Client: My target is the putative HNH nuclease YajD. Where does my 92-residue minibinder sit on it?

Target: MARKVCASAGCRNITTKRFCSQCQIKVDIRDKESAKKRAKKSAKRYDPKYQAFYKSPEWKALRERKIKQEPLCETCKDNGFIREGQDVDHVIEIKDDFSLRLDITNLRTLCRSCHVHKTVKVRKAREEKNVGRMGW

Starting binder: PSLVARLTEEINAEGRRLQREHPSVAEELYELMEAGVLVLIALRRAGASDDLLRELAQLAIDYLVAIAEGDPGATVADFVREGERAVERVRQ

Predicted structure:
């Protein structure tokens, strides 16, 4: 193994690895803290109740039924394009009204790009409402 | 992208071009585009070969052109019947 200077800024220790043992300890601590922060952010976004719902056999069966009945992206159709749907979306989101989670009239089929676009748009709209309400 | 996705974009491109050139039949052209893509999805689900998928996509394009040119023998209903027969043959 080739000996080299530690890759950490300002460190001149010689090592056979990217970082010397001292700097590797600091990197490990930082990486653990960053992973912990990402896990906390992910947990906030993915409330366990909603994650469990999307894994449920009831949802999977309803999703399959909806795609078979309505296989085309609704948003693309509204814009005059015909594209196959890949995702099933709740018109009223389940965190806004959980009782509508299995109501097929509250479902629409979307292609992946339309679904991603809608998710970003809804998130931005909620952030704008929360900022206005937090005027106190 | 998948073969159905590529053929779908060909149908969209041709159908949209014909709708601009023939606005009086734009709604019927849209209905043919929809039927064409639905038939391709059904064929893939049934396990149709790539050659059959290409054949039905070309048939959809041929119907789009015929409708745009005012051929009274070219209807959405006729295309759908041909598509449904093709799906049934694959399933058997």
């Amino acid at each position: 193994m080739a000996r080299k200077v530690c890759a950490s800024a300002g460190c001149r220790n010689i090592t056979t690895k990217r970082f010397c043992s001292q700097c590797q300890i600091k990197v490990d601590i930082r990486d653990k803290e960053s992973a912990k922060k990402r896990a906390k952010k992910s947990a906030k976004r993915y409330d366990p109740k909603y994650q469990a719902f999307y894994k449920s056999p009831e949802w999977k069966a309803l999703r399959e039924r909806k795609i078979k009945q309505e296989p085309l992206c609704e948003t693309c159709k509204d814009n005059g394009f015909i594209r196959e749907g890949q995702d099933v979306d709740h018109v009223i989101e389940i965190k806004d009204d959980f009782s509508l989670r299995l109501d097929i009239t509250n479902l629409r089929t979307l292609c992946r790009s339309c679904h991603v676009h809608k998710t970003v748009k809804v998130r931005k709209a909620r952030e704008e409402k929360n900022v206005g309400r937090m005027g106190w | 992208p998948s073969l159905v996705a590529r053929l779908t974009e060909e149908i969209n491109a041709e159908g949209r071009r014909l709708q601009r050139e023939h606005p009086s039949v734009a709604e019927e052209l849209y209905e043919l585009m929809e039927a064409g893509v639905l038939v391709l999805i059904a064929l893939r689900r049934a396990g149709a070969s790539d050659d059959l998928l290409r054949e039905l996509a070309q048939l959809a394009i041929d119907y789009l052109v015929a409708i745009a040119e005012g051929d009274p023998g070219a209807t959405v209903a006729d295309f759908v019947r041909e598509g449904e027969r093709a799906v049934e043959r694959v399933r058997q």

Consultant: Mostly on loops. Binder helices 1 and 2 flank the target's Ile82, reaching the stretch from Gly80 to Glu84 and the nearby Pro71, Leu72 and Lys77. All structures and binding effects here are computed, not measured. Each variant is made from, and compared with, the best design so far, the incumbent.

Client: In helix 1, binder Thr8 grazes target Ile82 and Arg83. Does p.Thr8Ser bind more tightly or more loosely?

Consultant: More tightly, by prediction, so it becomes the incumbent. Serine keeps only a light touch on Ile82. Shedding a methyl may ease the fit, though the contacts don't show why it helps.

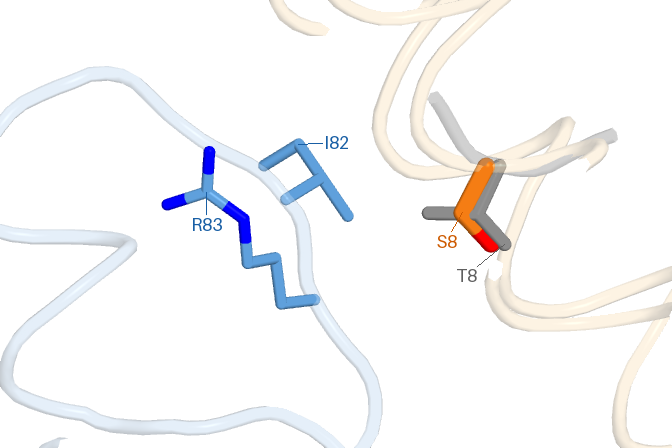
The p.Thr8Ser swap beside target Ile82 and Arg83, with the old side chain gray, the new one orange and target residues blue. Throughout, dashed lines are the polar contacts of just the one model drawn; the text goes by what most predictions agree on, which may be fewer bonds.

Client: Binder Glu34, in helix 2, rests against target Leu72 and Ile82. Would you expect p.Glu34Asp to loosen the hold?

Consultant: Yes, the predicted hold loosens greatly, and no reliable pose emerges. Aspartate keeps the charge but is one carbon shorter, so reach probably matters.

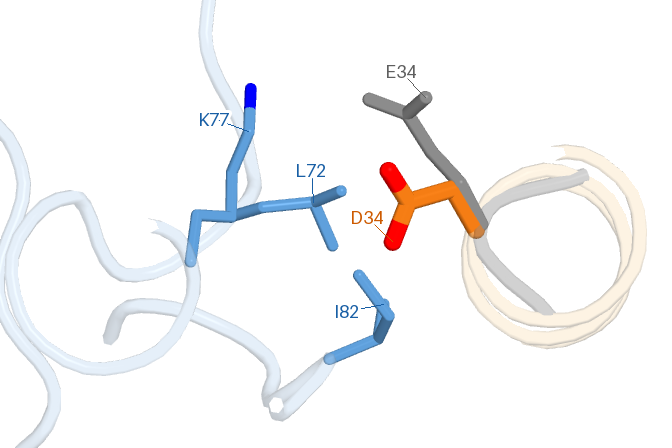
The p.Glu34Asp variant overlaid on the earlier pose, with target Leu72, Lys77 and Ile82.

Client: The binder's own Glu82, in helix 4, makes no lasting target contact. How does p.Glu82Lys rank against the incumbent?

Consultant: The variant appears far stronger in the predictions and is carried forward. Lysine makes no lasting contact either, so the interface doesn't explain it. An effect on overall charge or the binder's fold is possible.

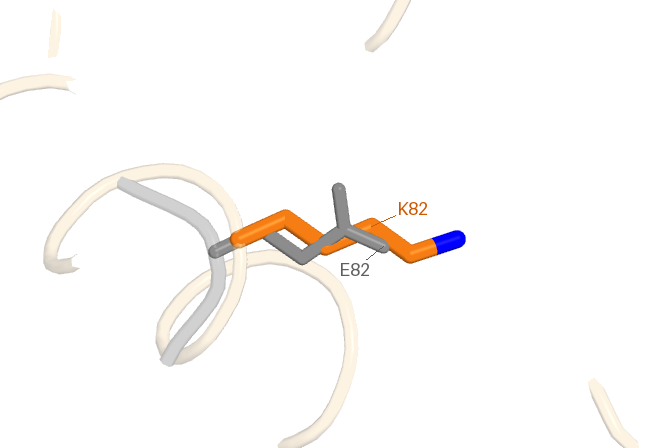
The p.Glu82Lys swap, with no target residue near enough to draw.

Client: Binder Leu38, in helix 2, lies against target Pro71 and Leu72. Is p.Leu38Val a stronger binder?

Consultant: No, it's predicted to be weaker. Valine keeps Leu72 but loses Pro71, and seems too short to cover both nonpolar side chains.

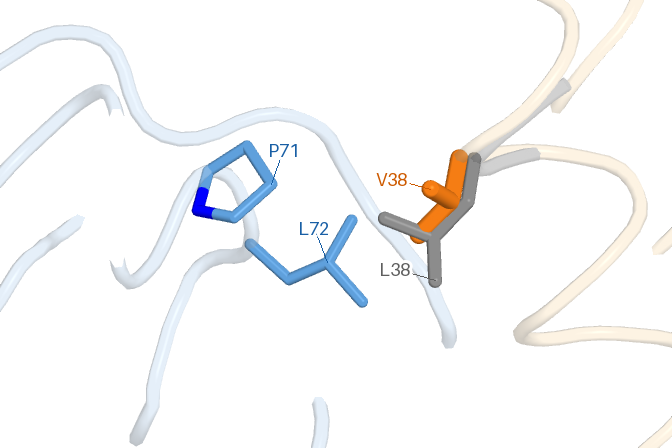
The p.Leu38Val swap beside target Pro71 and Leu72.

Client: Binder Tyr30, in helix 2, covers target Gly80 and Ile82. Does p.Tyr30Gln help or hurt?

Consultant: Neither; computed binding is about the same, and tyrosine stays. Glutamine keeps only the Gly80 contact, suggesting that the tyrosine side chain isn't essential.

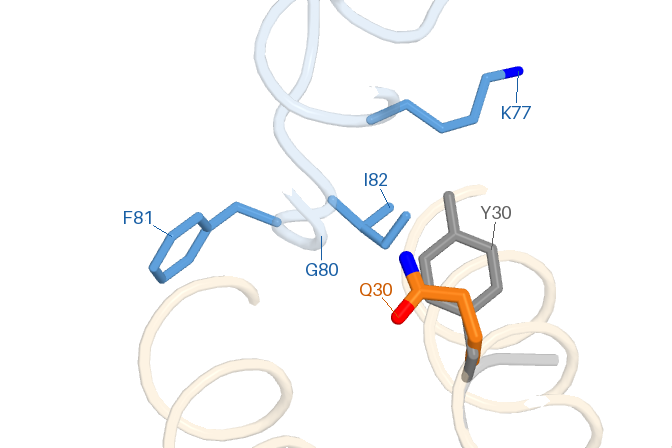
The p.Tyr30Gln swap with target Lys77, Gly80, Phe81 and Ile82.

Client: A turn along, binder Met33 leans on target Ile82. Is p.Met33Leu good or bad for binding?

Consultant: Bad, as modelled. Leucine still meets Ile82, so no lost contact accounts for it. Its branched shape may fit less comfortably than flexible methionine.

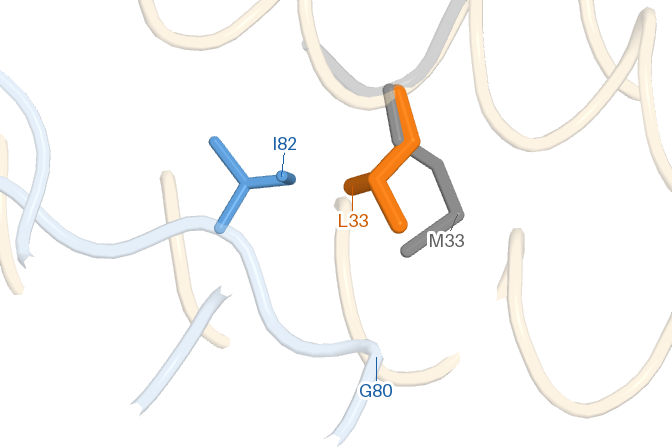
The p.Met33Leu swap near target Gly80 and Ile82.

Client: Binder Arg17, in helix 1, has no regular partner on the target. Is binding tighter or looser with p.Arg17Lys?

Consultant: Neither; it's expected to bind about as well, so arginine remains. Lysine also finds no partner and preserves the charge, which probably explains the tie.

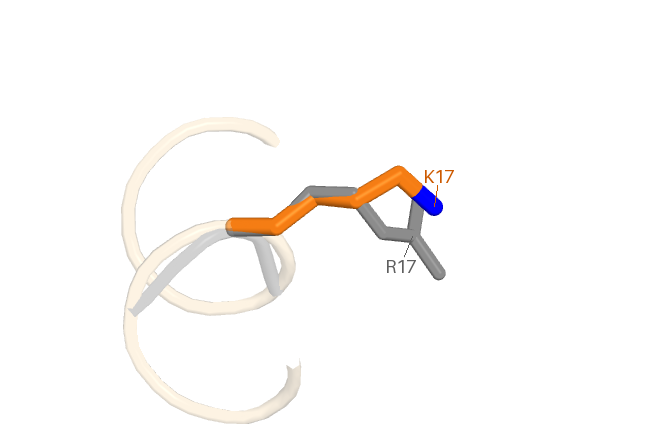
The p.Arg17Lys swap, with no target residue within drawing range.

Client: Binder Arg44, in helix 2, forms a salt bridge with target Glu84. Would p.Arg44Glu loosen the hold?

Consultant: Yes, the modelled hold loosens. Two negative side chains now sit close together, so repulsion likely replaces attraction.

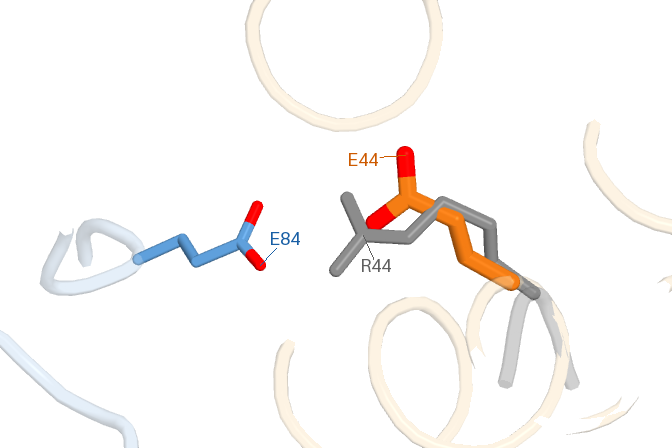
The p.Arg44Glu swap beside target Glu84.

Client: Binder Arg16, in helix 1, lies over target Gly80 and Phe81 and hydrogen-bonds to the Gly80 backbone. Which binds more strongly, p.Arg16Trp or the incumbent?

Consultant: The incumbent, by prediction. Tryptophan keeps those same contacts, leaving the cause unclear. Arginine's charge or flexibility may suit this loop better than a rigid ring.

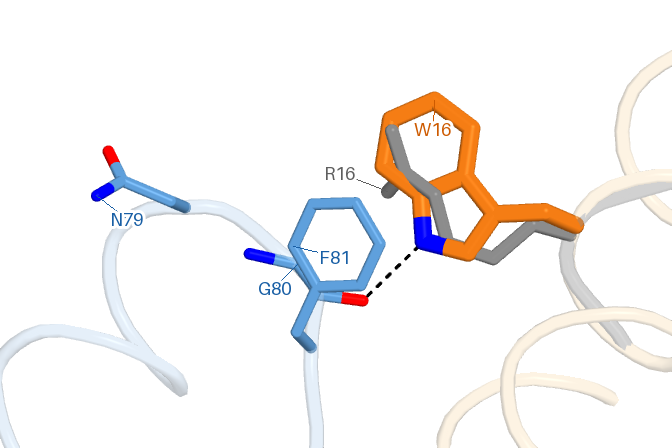
The p.Arg16Trp swap with target Asn79, Gly80 and Phe81.

Client: Binder Asn12, in helix 1, touches target Phe81 and hydrogen-bonds to the backbone of target Ile82. Is p.Asn12Trp stronger?

Consultant: No, predicted binding is far weaker, with no dependable pose. Tryptophan probably can't fit where a small amide reaches the target's backbone.

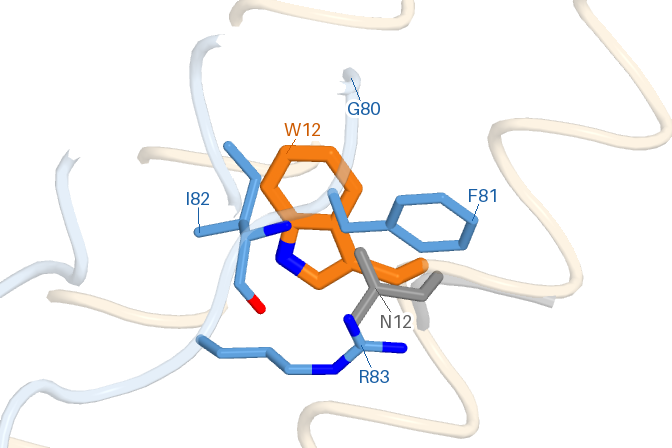
The p.Asn12Trp variant overlaid on the earlier pose, with target Gly80 through Arg83.

Client: Binder Val37, in helix 2, sits against target Ile82. Does p.Val37Ile help or hurt?

Consultant: It hurts computed binding. Isoleucine meets the same residue and gains no partner; its extra carbon may crowd an already snug spot.

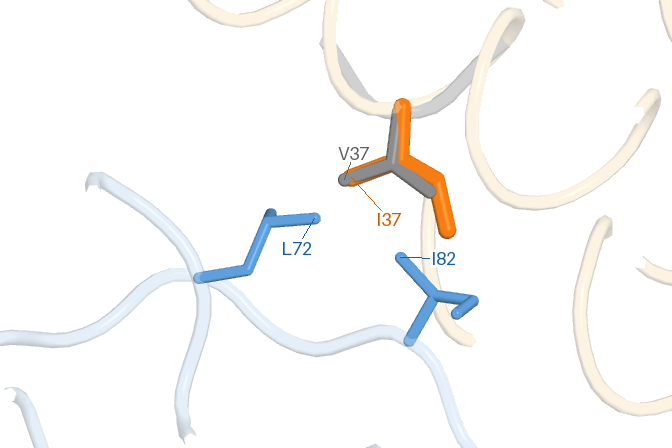
The p.Val37Ile swap near target Leu72 and Ile82.

Client: Early in helix 1, binder Val4 just brushes target Glu84. Good or bad for binding: p.Val4Arg?

Consultant: Bad, the predictions say, even though arginine settles against Glu84 and forms a salt bridge. Those contacts don't explain the loss. Binder Arg44 already pairs with that glutamate, so a second arginine may compete with it.

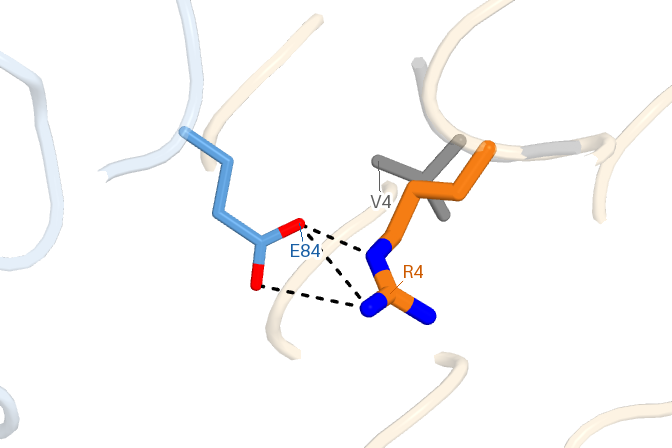
The p.Val4Arg swap beside target Glu84.

Client: Back to binder Glu34, against target Leu72 and Ile82. Does p.Glu34Tyr bind more tightly or more loosely?

Consultant: Far more loosely in the model, unfortunately. Tyrosine retains both contacts, but binder Met33 loses touch with target Ile82. Taken with aspartate, this suggests the position needs glutamate's length and charge together, perhaps for the salt bridge it makes to target Lys77 in the starting design.

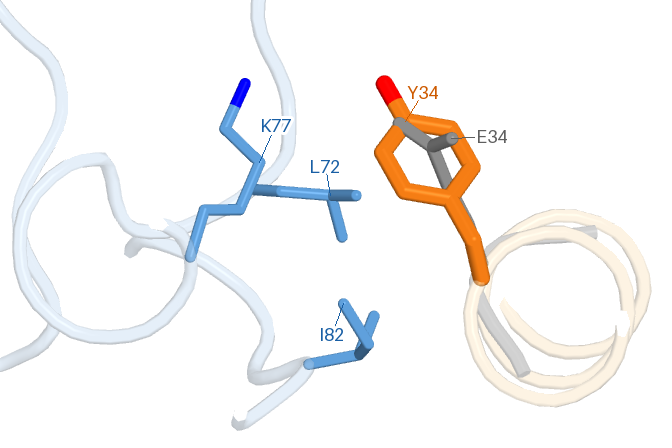
The p.Glu34Tyr swap with target Leu72, Lys77 and Ile82.

Client: Binder Tyr30 still covers target Gly80 and Ile82. Would you expect p.Tyr30Phe to loosen the hold?

Consultant: No, it tightens the predicted hold and becomes the incumbent. Phenylalanine keeps both contacts and adds target Lys77, although binder Arg16 stops packing against Gly80 and binder Met33 leaves Ile82. Glutamine's tie suggests the hydroxyl is dispensable, and a plain ring may lie better along the lysine's nonpolar stem.

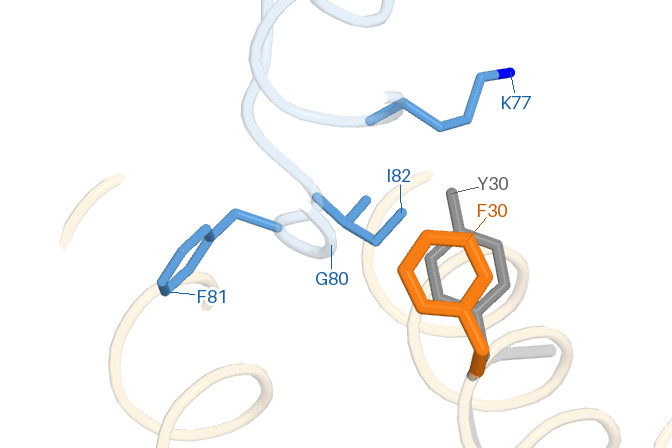
The p.Tyr30Phe swap with target Lys77, Gly80, Phe81 and Ile82.

Client: Binder Val4 only skims target Glu84. How does p.Val4Ile rank against the incumbent?

Consultant: They look equivalent in the predictions, so valine stays. Isoleucine's contact is just as faint, and this edge position seems to accept either nonpolar residue.

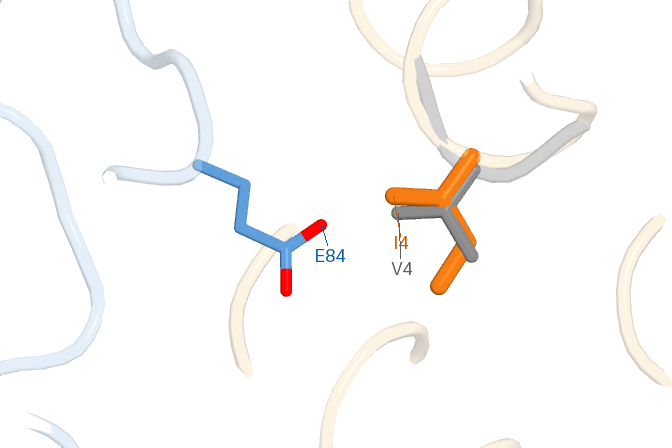
The p.Val4Ile swap beside target Glu84, with the old binder overlaid on the new pose.

Client: Binder Ile41, in helix 2, nestles against target Pro71 and Glu84. Is p.Ile41His a stronger binder?

Consultant: No, it's expected to be much weaker, and its placement is uncertain. A flat, polar ring is probably a poor substitute for isoleucine's branched hydrocarbon.

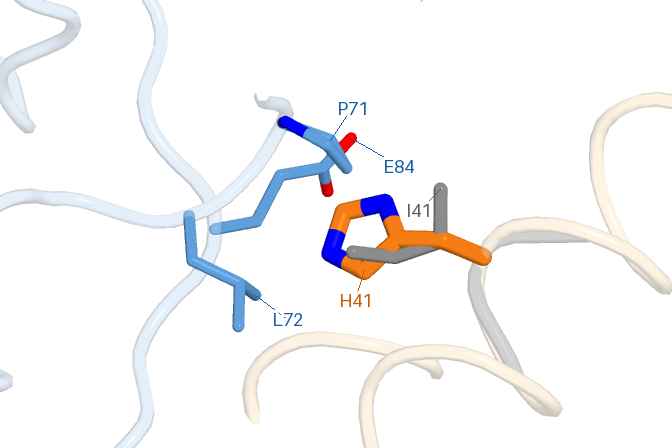
The p.Ile41His variant overlaid on the earlier pose, with target Pro71, Leu72 and Glu84.

Client: Binder Asn12 now touches both target Phe81 and Ile82, keeping its backbone hydrogen bond. Does p.Asn12Tyr help or hurt?

Consultant: It hurts predicted binding severely, leaving no trustworthy pose. As with tryptophan, a bulky ring likely crowds the loop and forfeits that bond.

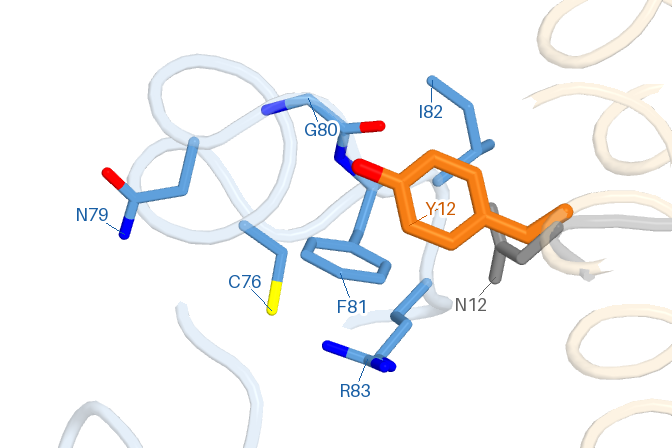
The p.Asn12Tyr variant overlaid on the earlier pose, with target Cys76 and Asn79 through Arg83.

Client: And p.Asn12Ile, replacing that same backbone-bonded asparagine: good or bad?

Consultant: Very bad for modelled binding. Isoleucine touches target Ile82 but loses Phe81 and the hydrogen bond. Binder Glu9 also loses its salt bridge to target Arg83, while binder Arg16 and Phe30 part from target Phe81 and Lys77, respectively. A new contact between binder Arg45 and target Lys68 doesn't compensate. Since a much smaller residue fares as poorly as the rings, asparagine's hydrogen bond probably matters as well as its size.

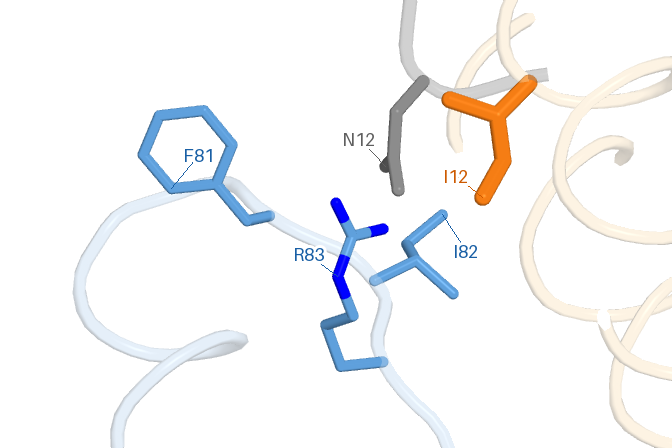
The p.Asn12Ile swap with target Phe81, Ile82 and Arg83.

Client: Which design comes out best overall?

Consultant: The one carrying p.Thr8Ser/p.Tyr30Phe/p.Glu82Lys, predicted to bind far better than the start, with a confidently modelled interface.

Its sequence: PSLVARLSEEINAEGRRLQREHPSVAEELFELMEAGVLVLIALRRAGASDDLLRELAQLAIDYLVAIAEGDPGATVADFVRKGERAVERVRQ

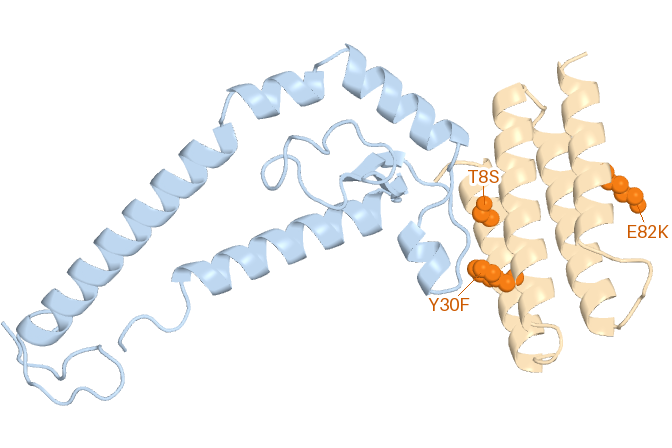
The whole final complex, with the target pale blue, the binder pale orange and side chains that differ from the start as orange spheres.

Client: So what does this target want from a binder?

Consultant: The predictions favor hydrogen bonds to its loop backbone, surrounded by closely fitted side chains. On binder helix 1, that means a small amide, Asn12, bonding to target Ile82, and a long, flexible Arg16 bonding to target Gly80. On helix 2, aromatic Phe30, full-length Glu34 and compact Val37 surround target Ile82, while nonpolar Leu38 and Ile41 cover target Pro71. Binder Arg45 adds a hydrogen bond to the backbone of target Ile67.

They also favor complementary charges, with binder Glu9, Glu34 and Arg44 facing target Arg83, Lys77 and Glu84, respectively. Binder Ser8, Met33 and Lys82 are preferred for less evident reasons. In the binder, they argue against bulky or nonpolar replacements for Asn12, shortening Glu34 or Leu38, enlarging Val37, rings at 16, 34 or 41, an acid at 44, and arginine at 4.